# Editing a nanobody against a Prevotellaceae diphosphokinase

The target is 2-amino-4-hydroxy-6-hydroxymethyldihydropteridine diphosphokinase, a folate biosynthesis enzyme, here from Prevotellaceae.

Target sequence: MMHSVIISLASNHDAKQNLNEARRCLAQIFSNVKYSNELLTDPINAKRKDKYLNQLAQFESAFDAEQINSRLKAVEQQIGRTDEDRQQGIVRIDLDLLQHDEQRYHLKDWERPYVQKLLPEL

Starting nanobody (VHH): EVQLVESGGGQVETGGSLRLSCQASGSISSITFVAWFRQRPGKEREFVATIIFFFNYITYGSSVKGRFTISRDNAKSTVYLQMNSLKPEDTAVYYCYAETLTGYSWGQGTQVTVSS

The site spans two helical stretches of the target, Arg24 to Ile29 and Gln67 to Gln78, plus strand residue Glu60 and loops carrying Met2, Ser31, Asn32, Ala62 and Phe63. Numbering is sequential along each chain, not by an antibody scheme. All structures and outcomes here come from computation, not measurement.

## Round 1: T32V and Y97R

This pair is predicted to impair binding severely. In the starting binder, Thr32 hydrogen-bonds to the target's Gln28 backbone, and Tyr97 rests on target Ala62. Valine cannot make that bond, and arginine brings charge to a nonpolar patch. Either could matter, but the variant cannot be placed reliably.

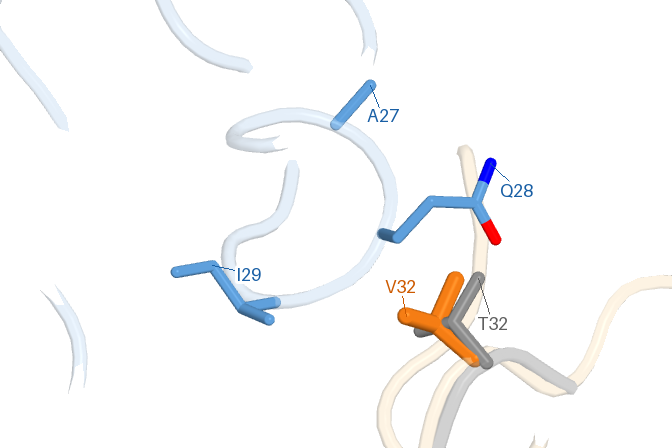
T32V overlaid on the earlier pose near target Ala27, Gln28 and Ile29, with the old side chain gray, the new one orange and the target blue. Here and below, any dashes link polar atoms that lie close in one sampled model; the text counts only contacts that most of the models share.

## Round 2: F55L, Y97S and L101T

Predicted affinity is far lower than the start's, with no trustworthy pose. The edits shrink three binder side chains: Phe55 against target Cys25, Ile29, Val75 and Gln78, Tyr97 against target Ala62, and Leu101 against target Ala27. Lost nonpolar coverage is a plausible cause.

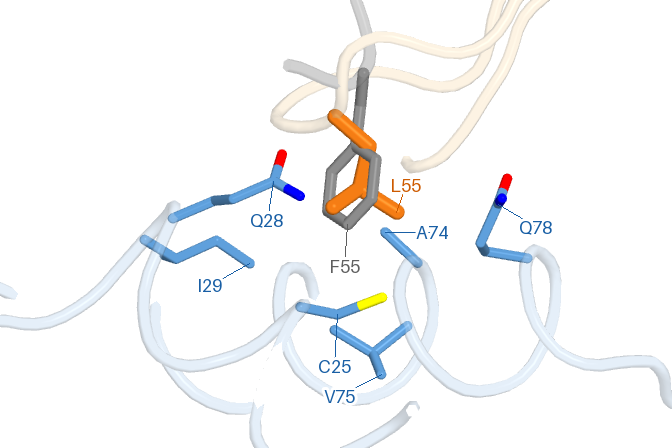
F55L among target Cys25, Ile29, Val75 and Gln78.

## Round 3: F33W, T102D and G103Q

The trio badly underperforms the start in silico. Binder Phe33 lies against target Ile29 and Phe63, where tryptophan may be too large. The binder's Thr102 and Gly103 backbones bond to target Asn32 and Ser31, and new side chains might distort that loop. No dependable model settles it.

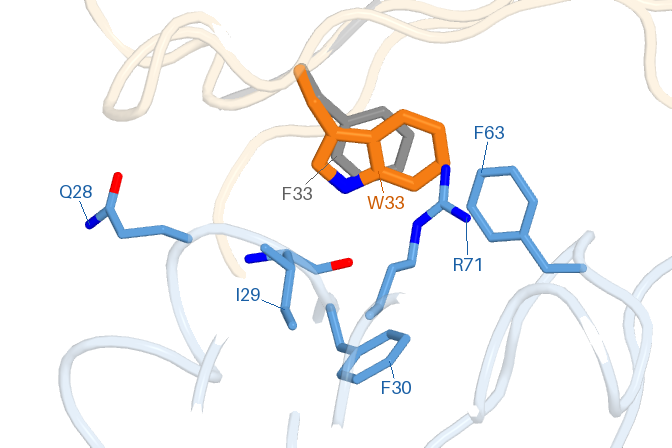
F33W overlaid on the earlier pose near target Ile29, Phe63 and Arg71.

## Round 4: Y57L, E99L and Y104R

These edits are expected to hurt greatly, and the docking becomes uncertain. Leucine cannot reproduce the hydrogen bonds from binder Tyr57 to target Ser70, or from binder Glu99 to target Ser31. Arginine also replaces the ring covering target Met2.

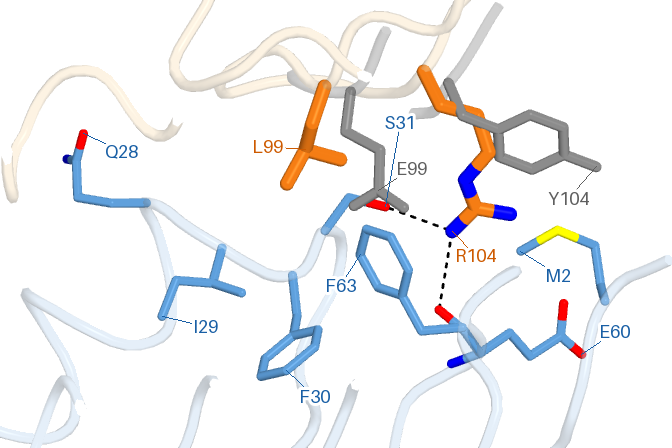
E99L and Y104R near target Met2, Ser31 and Glu60.

## Round 5: T32S, Y57D and L101V

This set is predicted to be strongly deleterious, so the start remains the best design so far. The original side chains touch target Gln28, Ala74 and Ala27, respectively. Each replacement offers less packing surface, though without a credible pose that explanation is tentative.

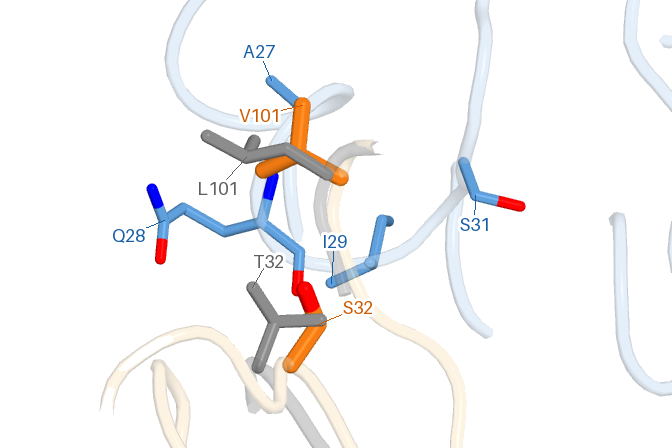
L101V and T32S beside target Ala27 and Gln28.

## Round 6: I52V and F54I

Predicted affinity is lower, and the pair is dropped. Binder Val52 still reaches target Ile29, while Ile54 keeps target Gln28 but loses the contact phenylalanine makes with target Arg24. The ring's reach may matter, although neither edit is tested alone.

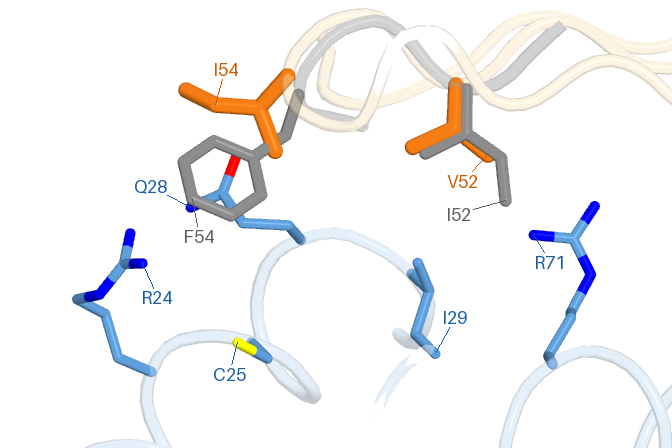
I52V and F54I near target Arg24, Gln28 and Ile29.

## Round 7: F33G

F33G is predicted to improve binding greatly and is carried forward. Glycine gives up the ring's contacts with target Ile29 and Phe63. Elsewhere, binder Thr59 gains a hydrogen bond to target Gln67 and binder Tyr97 reaches target Phe63, while binder Glu99 and Leu101 lose bonds to target Ser31 and Asn32.

That exchange does not obviously explain the gain. Perhaps the ring crowds the interface, and removing it lets the nanobody settle differently.

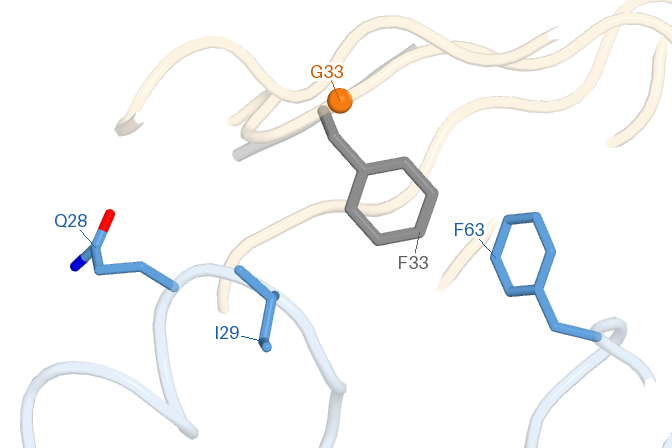
F33G opposite target Gln28, Ile29 and Phe63.

## Round 8: A35V and T100F

Against the F33G design, this pair underperforms heavily in silico and yields no reliable pose. Binder Ala35 sits against target Phe63, and binder Thr100 bonds through its backbone to target Ser31. Added bulk may be hard to fit at either position.

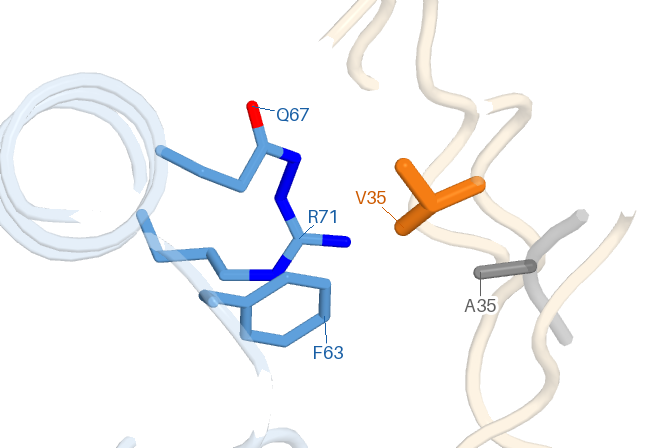
A35V near target Phe63, Gln67 and Arg71.

## Round 9: Y104F

The edit is predicted to be neutral and is not kept. Either ring lies on target Met2, suggesting that the hydroxyl adds little.

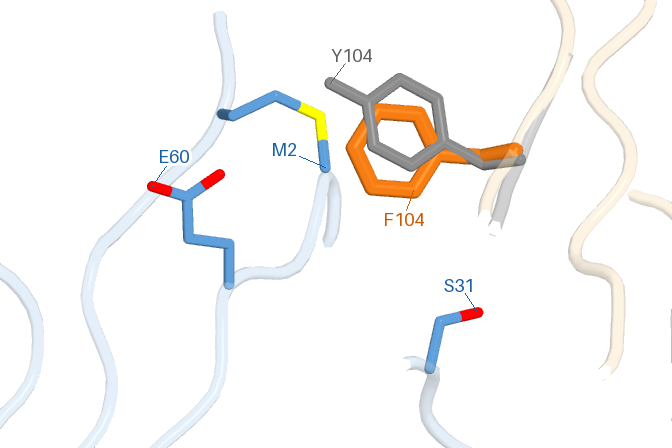
Y104F beside target Met2, Ser31 and Glu60.

## Round 10: Y57Q and L101P

Together these are expected to help, and both join F33G in the best design so far. Binder Gln57 keeps the hydrogen bond to target Ser70 but leaves target Ala74. Where leucine only grazes target Ala27 and Gln28, binder Pro101 restores the backbone bond to target Asn32, possibly by stiffening CDR3.

Binder Thr50 trades a bond to target Arg71 for contact with target Phe63, binder Phe54 gains target Ile29, and binder Thr32 loses its bond to target Gln28. Neither edit can claim the credit alone.

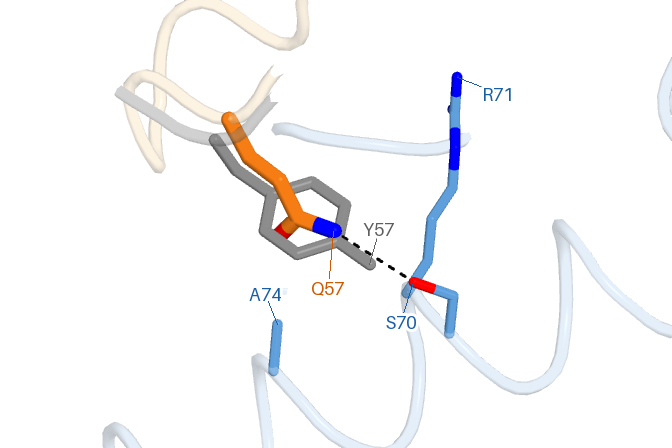
Y57Q near target Ser70, Arg71 and Ala74.

## Round 11: T50W

T50W is predicted to impair binding and is discarded. Threonine touches only target Phe63, whereas tryptophan also reaches Ile29, Gln67 and Arg71. Although new hydrogen bonds form, binder Glu99 loses a salt bridge with target Arg71, and binder Phe54 leaves target Ile29. The indole may cost its neighbours more than it contributes.

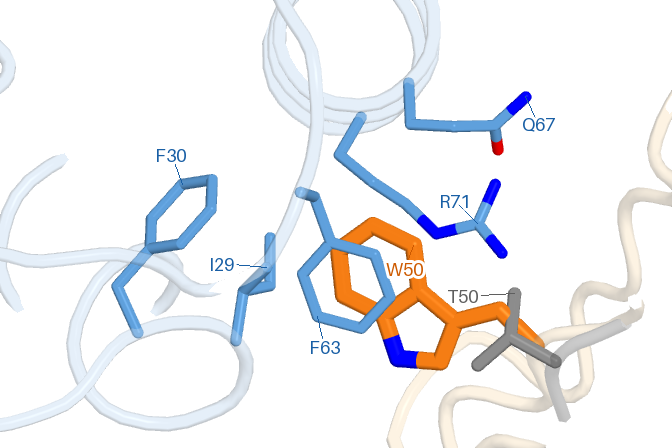
T50W among target Ile29, Phe63, Gln67 and Arg71.

## Round 12: Y104F

On this newer background, predicted affinity is again essentially unchanged. Phenylalanine touches target Ser31 and Glu60 as well as Met2, to no evident benefit, so tyrosine stays.

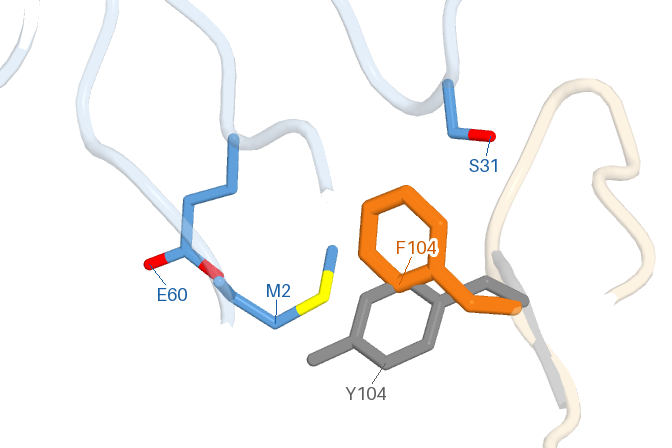
Y104F with target Met2, Ser31 and Glu60.

## Round 13: Y97G and Y104K

The pair is expected to hurt badly, and no convincing complex emerges. Binder Tyr97 covers target Ala62 and Phe63, and binder Tyr104 covers target Met2. Glycine and charged lysine probably make poor partners for this nonpolar surface.

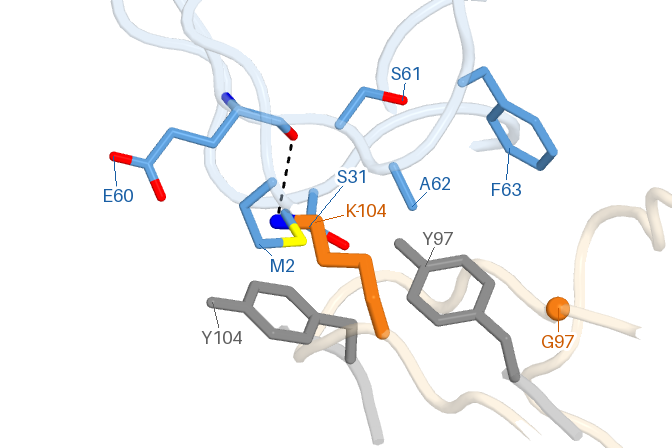
Y104K and Y97G near target Met2, Ala62 and Phe63.

## Round 14: P101A

This edit performs about level with the best design so far in silico. Alanine keeps the backbone bond to target Asn32, and binder Thr102 adds another. Proline stays, but its rigidity appears unnecessary for that pairing.

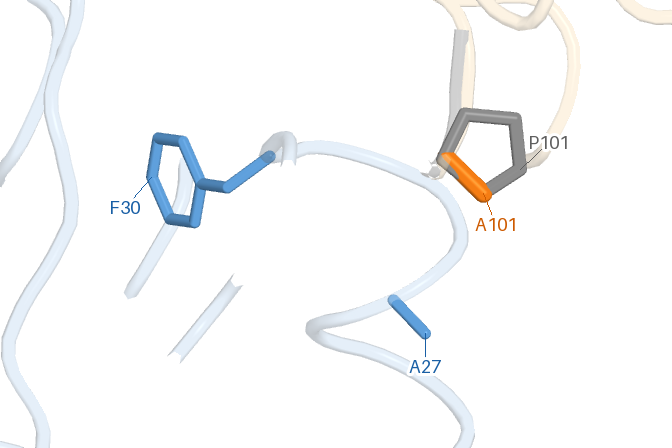
P101A beside target Ala27 and Phe30.

## Round 15: F54K and T59Y

Predicted affinity falls. Binder Phe54 spans target Cys25, Gln28 and Ile29, but lysine retains only Gln28. Binder Tyr59 leans on target Ser70 in place of threonine's bond to target Gln67. Either loss could outweigh the bond that binder Thr50 regains with target Arg71.

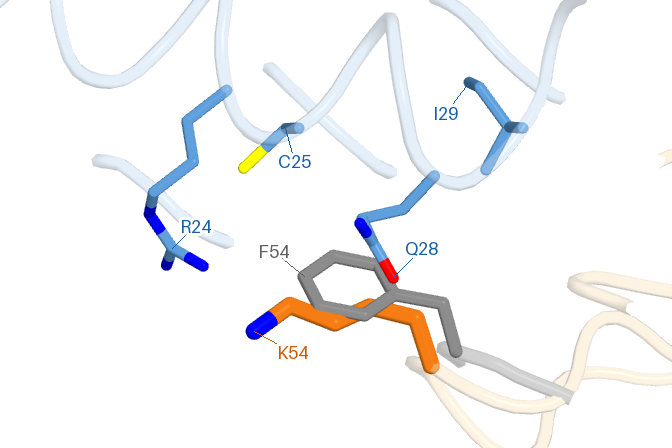
F54K near target Cys25, Gln28 and Ile29.

## Round 16: T59S, Y97Q and T102A

The combination is predicted to be highly deleterious. Binder Ser59 preserves the bond to target Gln67, and position 102 remains marginal. Binder Gln97 only skims target Ala62 and Phe63, which tyrosine covers. Polarity there is the likeliest culprit, though not an isolated one, and new contacts from binder Tyr104 do not appear to compensate.

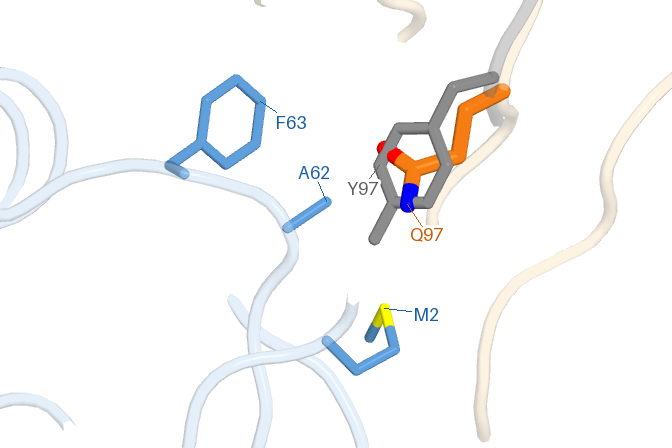
Y97Q opposite target Met2, Ala62 and Phe63.

## Round 17: T100D

T100D is expected to make little difference and is not adopted. The bond to target Ser31 comes from the binder's backbone, so aspartate preserves it.

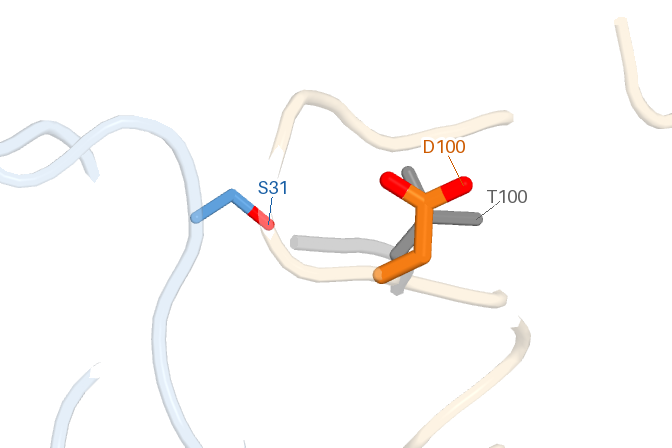
T100D next to target Ser31.

## Round 18: P101V and G103S

These edits are predicted to be neutral and are left behind. Both binder positions keep their backbone bonds, to target Asn32 and Ser31 respectively, and valine adds contact with target Ala27. Main-chain pairing seems to matter more here than side-chain identity.

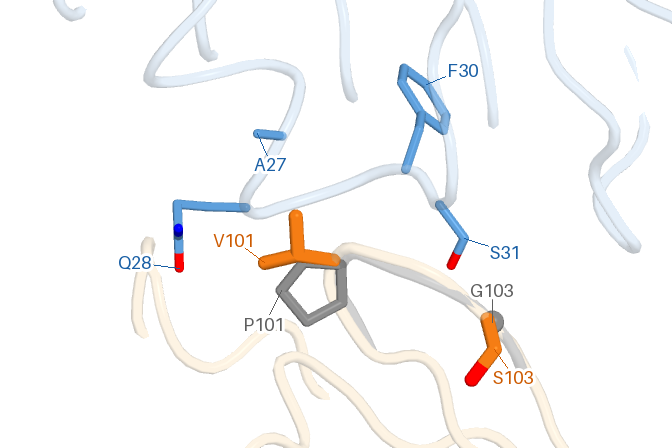
P101V and G103S near target Ala27 and Ser31.

## Round 19: G33V, Q57V and Y97L

This variant outperforms the best design so far in silico, and all three edits are kept. Binder Val33 touches target Ile29 and Phe63, plausibly filling space that glycine leaves without phenylalanine's bulk. Binder Val57 gives up the bond to target Ser70, and binder Leu97 only brushes target Ala62 but is nonpolar.

Binder Glu99 trades its salt bridge with target Arg71 for a bond to target Ser31. Binder Tyr104 gains a bond to target Glu60, while binder Thr59 loses its bond to target Gln67. The individual contributions cannot be separated.

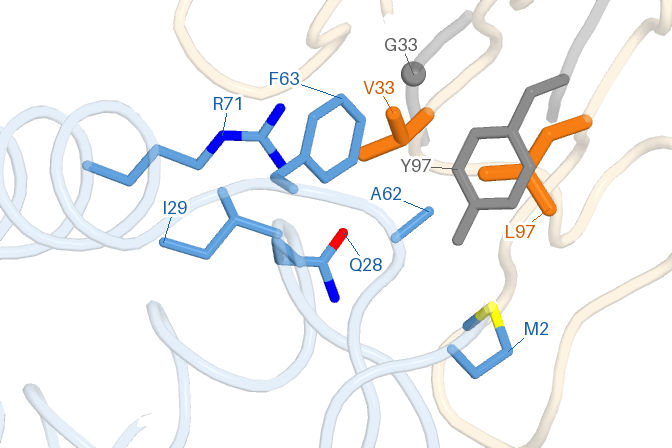
Y97L and G33V near target Ile29, Ala62 and Phe63.

## What this target wants from a binder

The best design overall carries F33V, Y57V, Y97L and L101P, and its predicted affinity is far higher than the start's.

Its sequence: EVQLVESGGGQVETGGSLRLSCQASGSISSITVVAWFRQRPGKEREFVATIIFFFNVITYGSSVKGRFTISRDNAKSTVYLQMNSLKPEDTAVYYCLAETPTGYSWGQGTQVTVSS

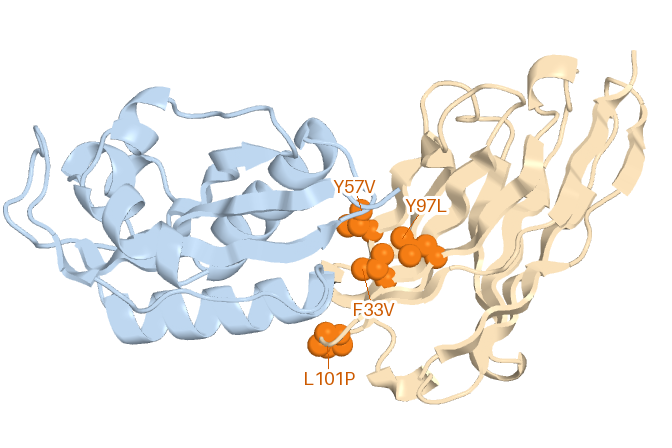
The whole complex, with the target pale blue, the binder pale orange and side chains that differ from the start as orange spheres.

The predictions favor a close nonpolar fit around target Ile29 and Phe63, supplied by binder Val33, Ala35, Phe37, Phe47, Thr50, Ile52, Phe54 and Phe55. The clearest lessons concern size: keep position 33 small, and avoid tryptophan at 50 despite its extra contacts. Keeping the rings at 54 and 55 also looks preferable, on the evidence of combined edits.

In CDR3, they favor backbone bonds from binder positions 100, 101 and 103 to target Ser31 and Asn32, which survive several modest substitutions. Either tyrosine or phenylalanine at binder position 104 suits target Met2. Tyrosine or leucine serves at 97, whereas every variant with arginine, serine, glutamine or glycine there fares far worse, always alongside other edits. The hydrogen bond from binder position 57 to target Ser70 appears dispensable.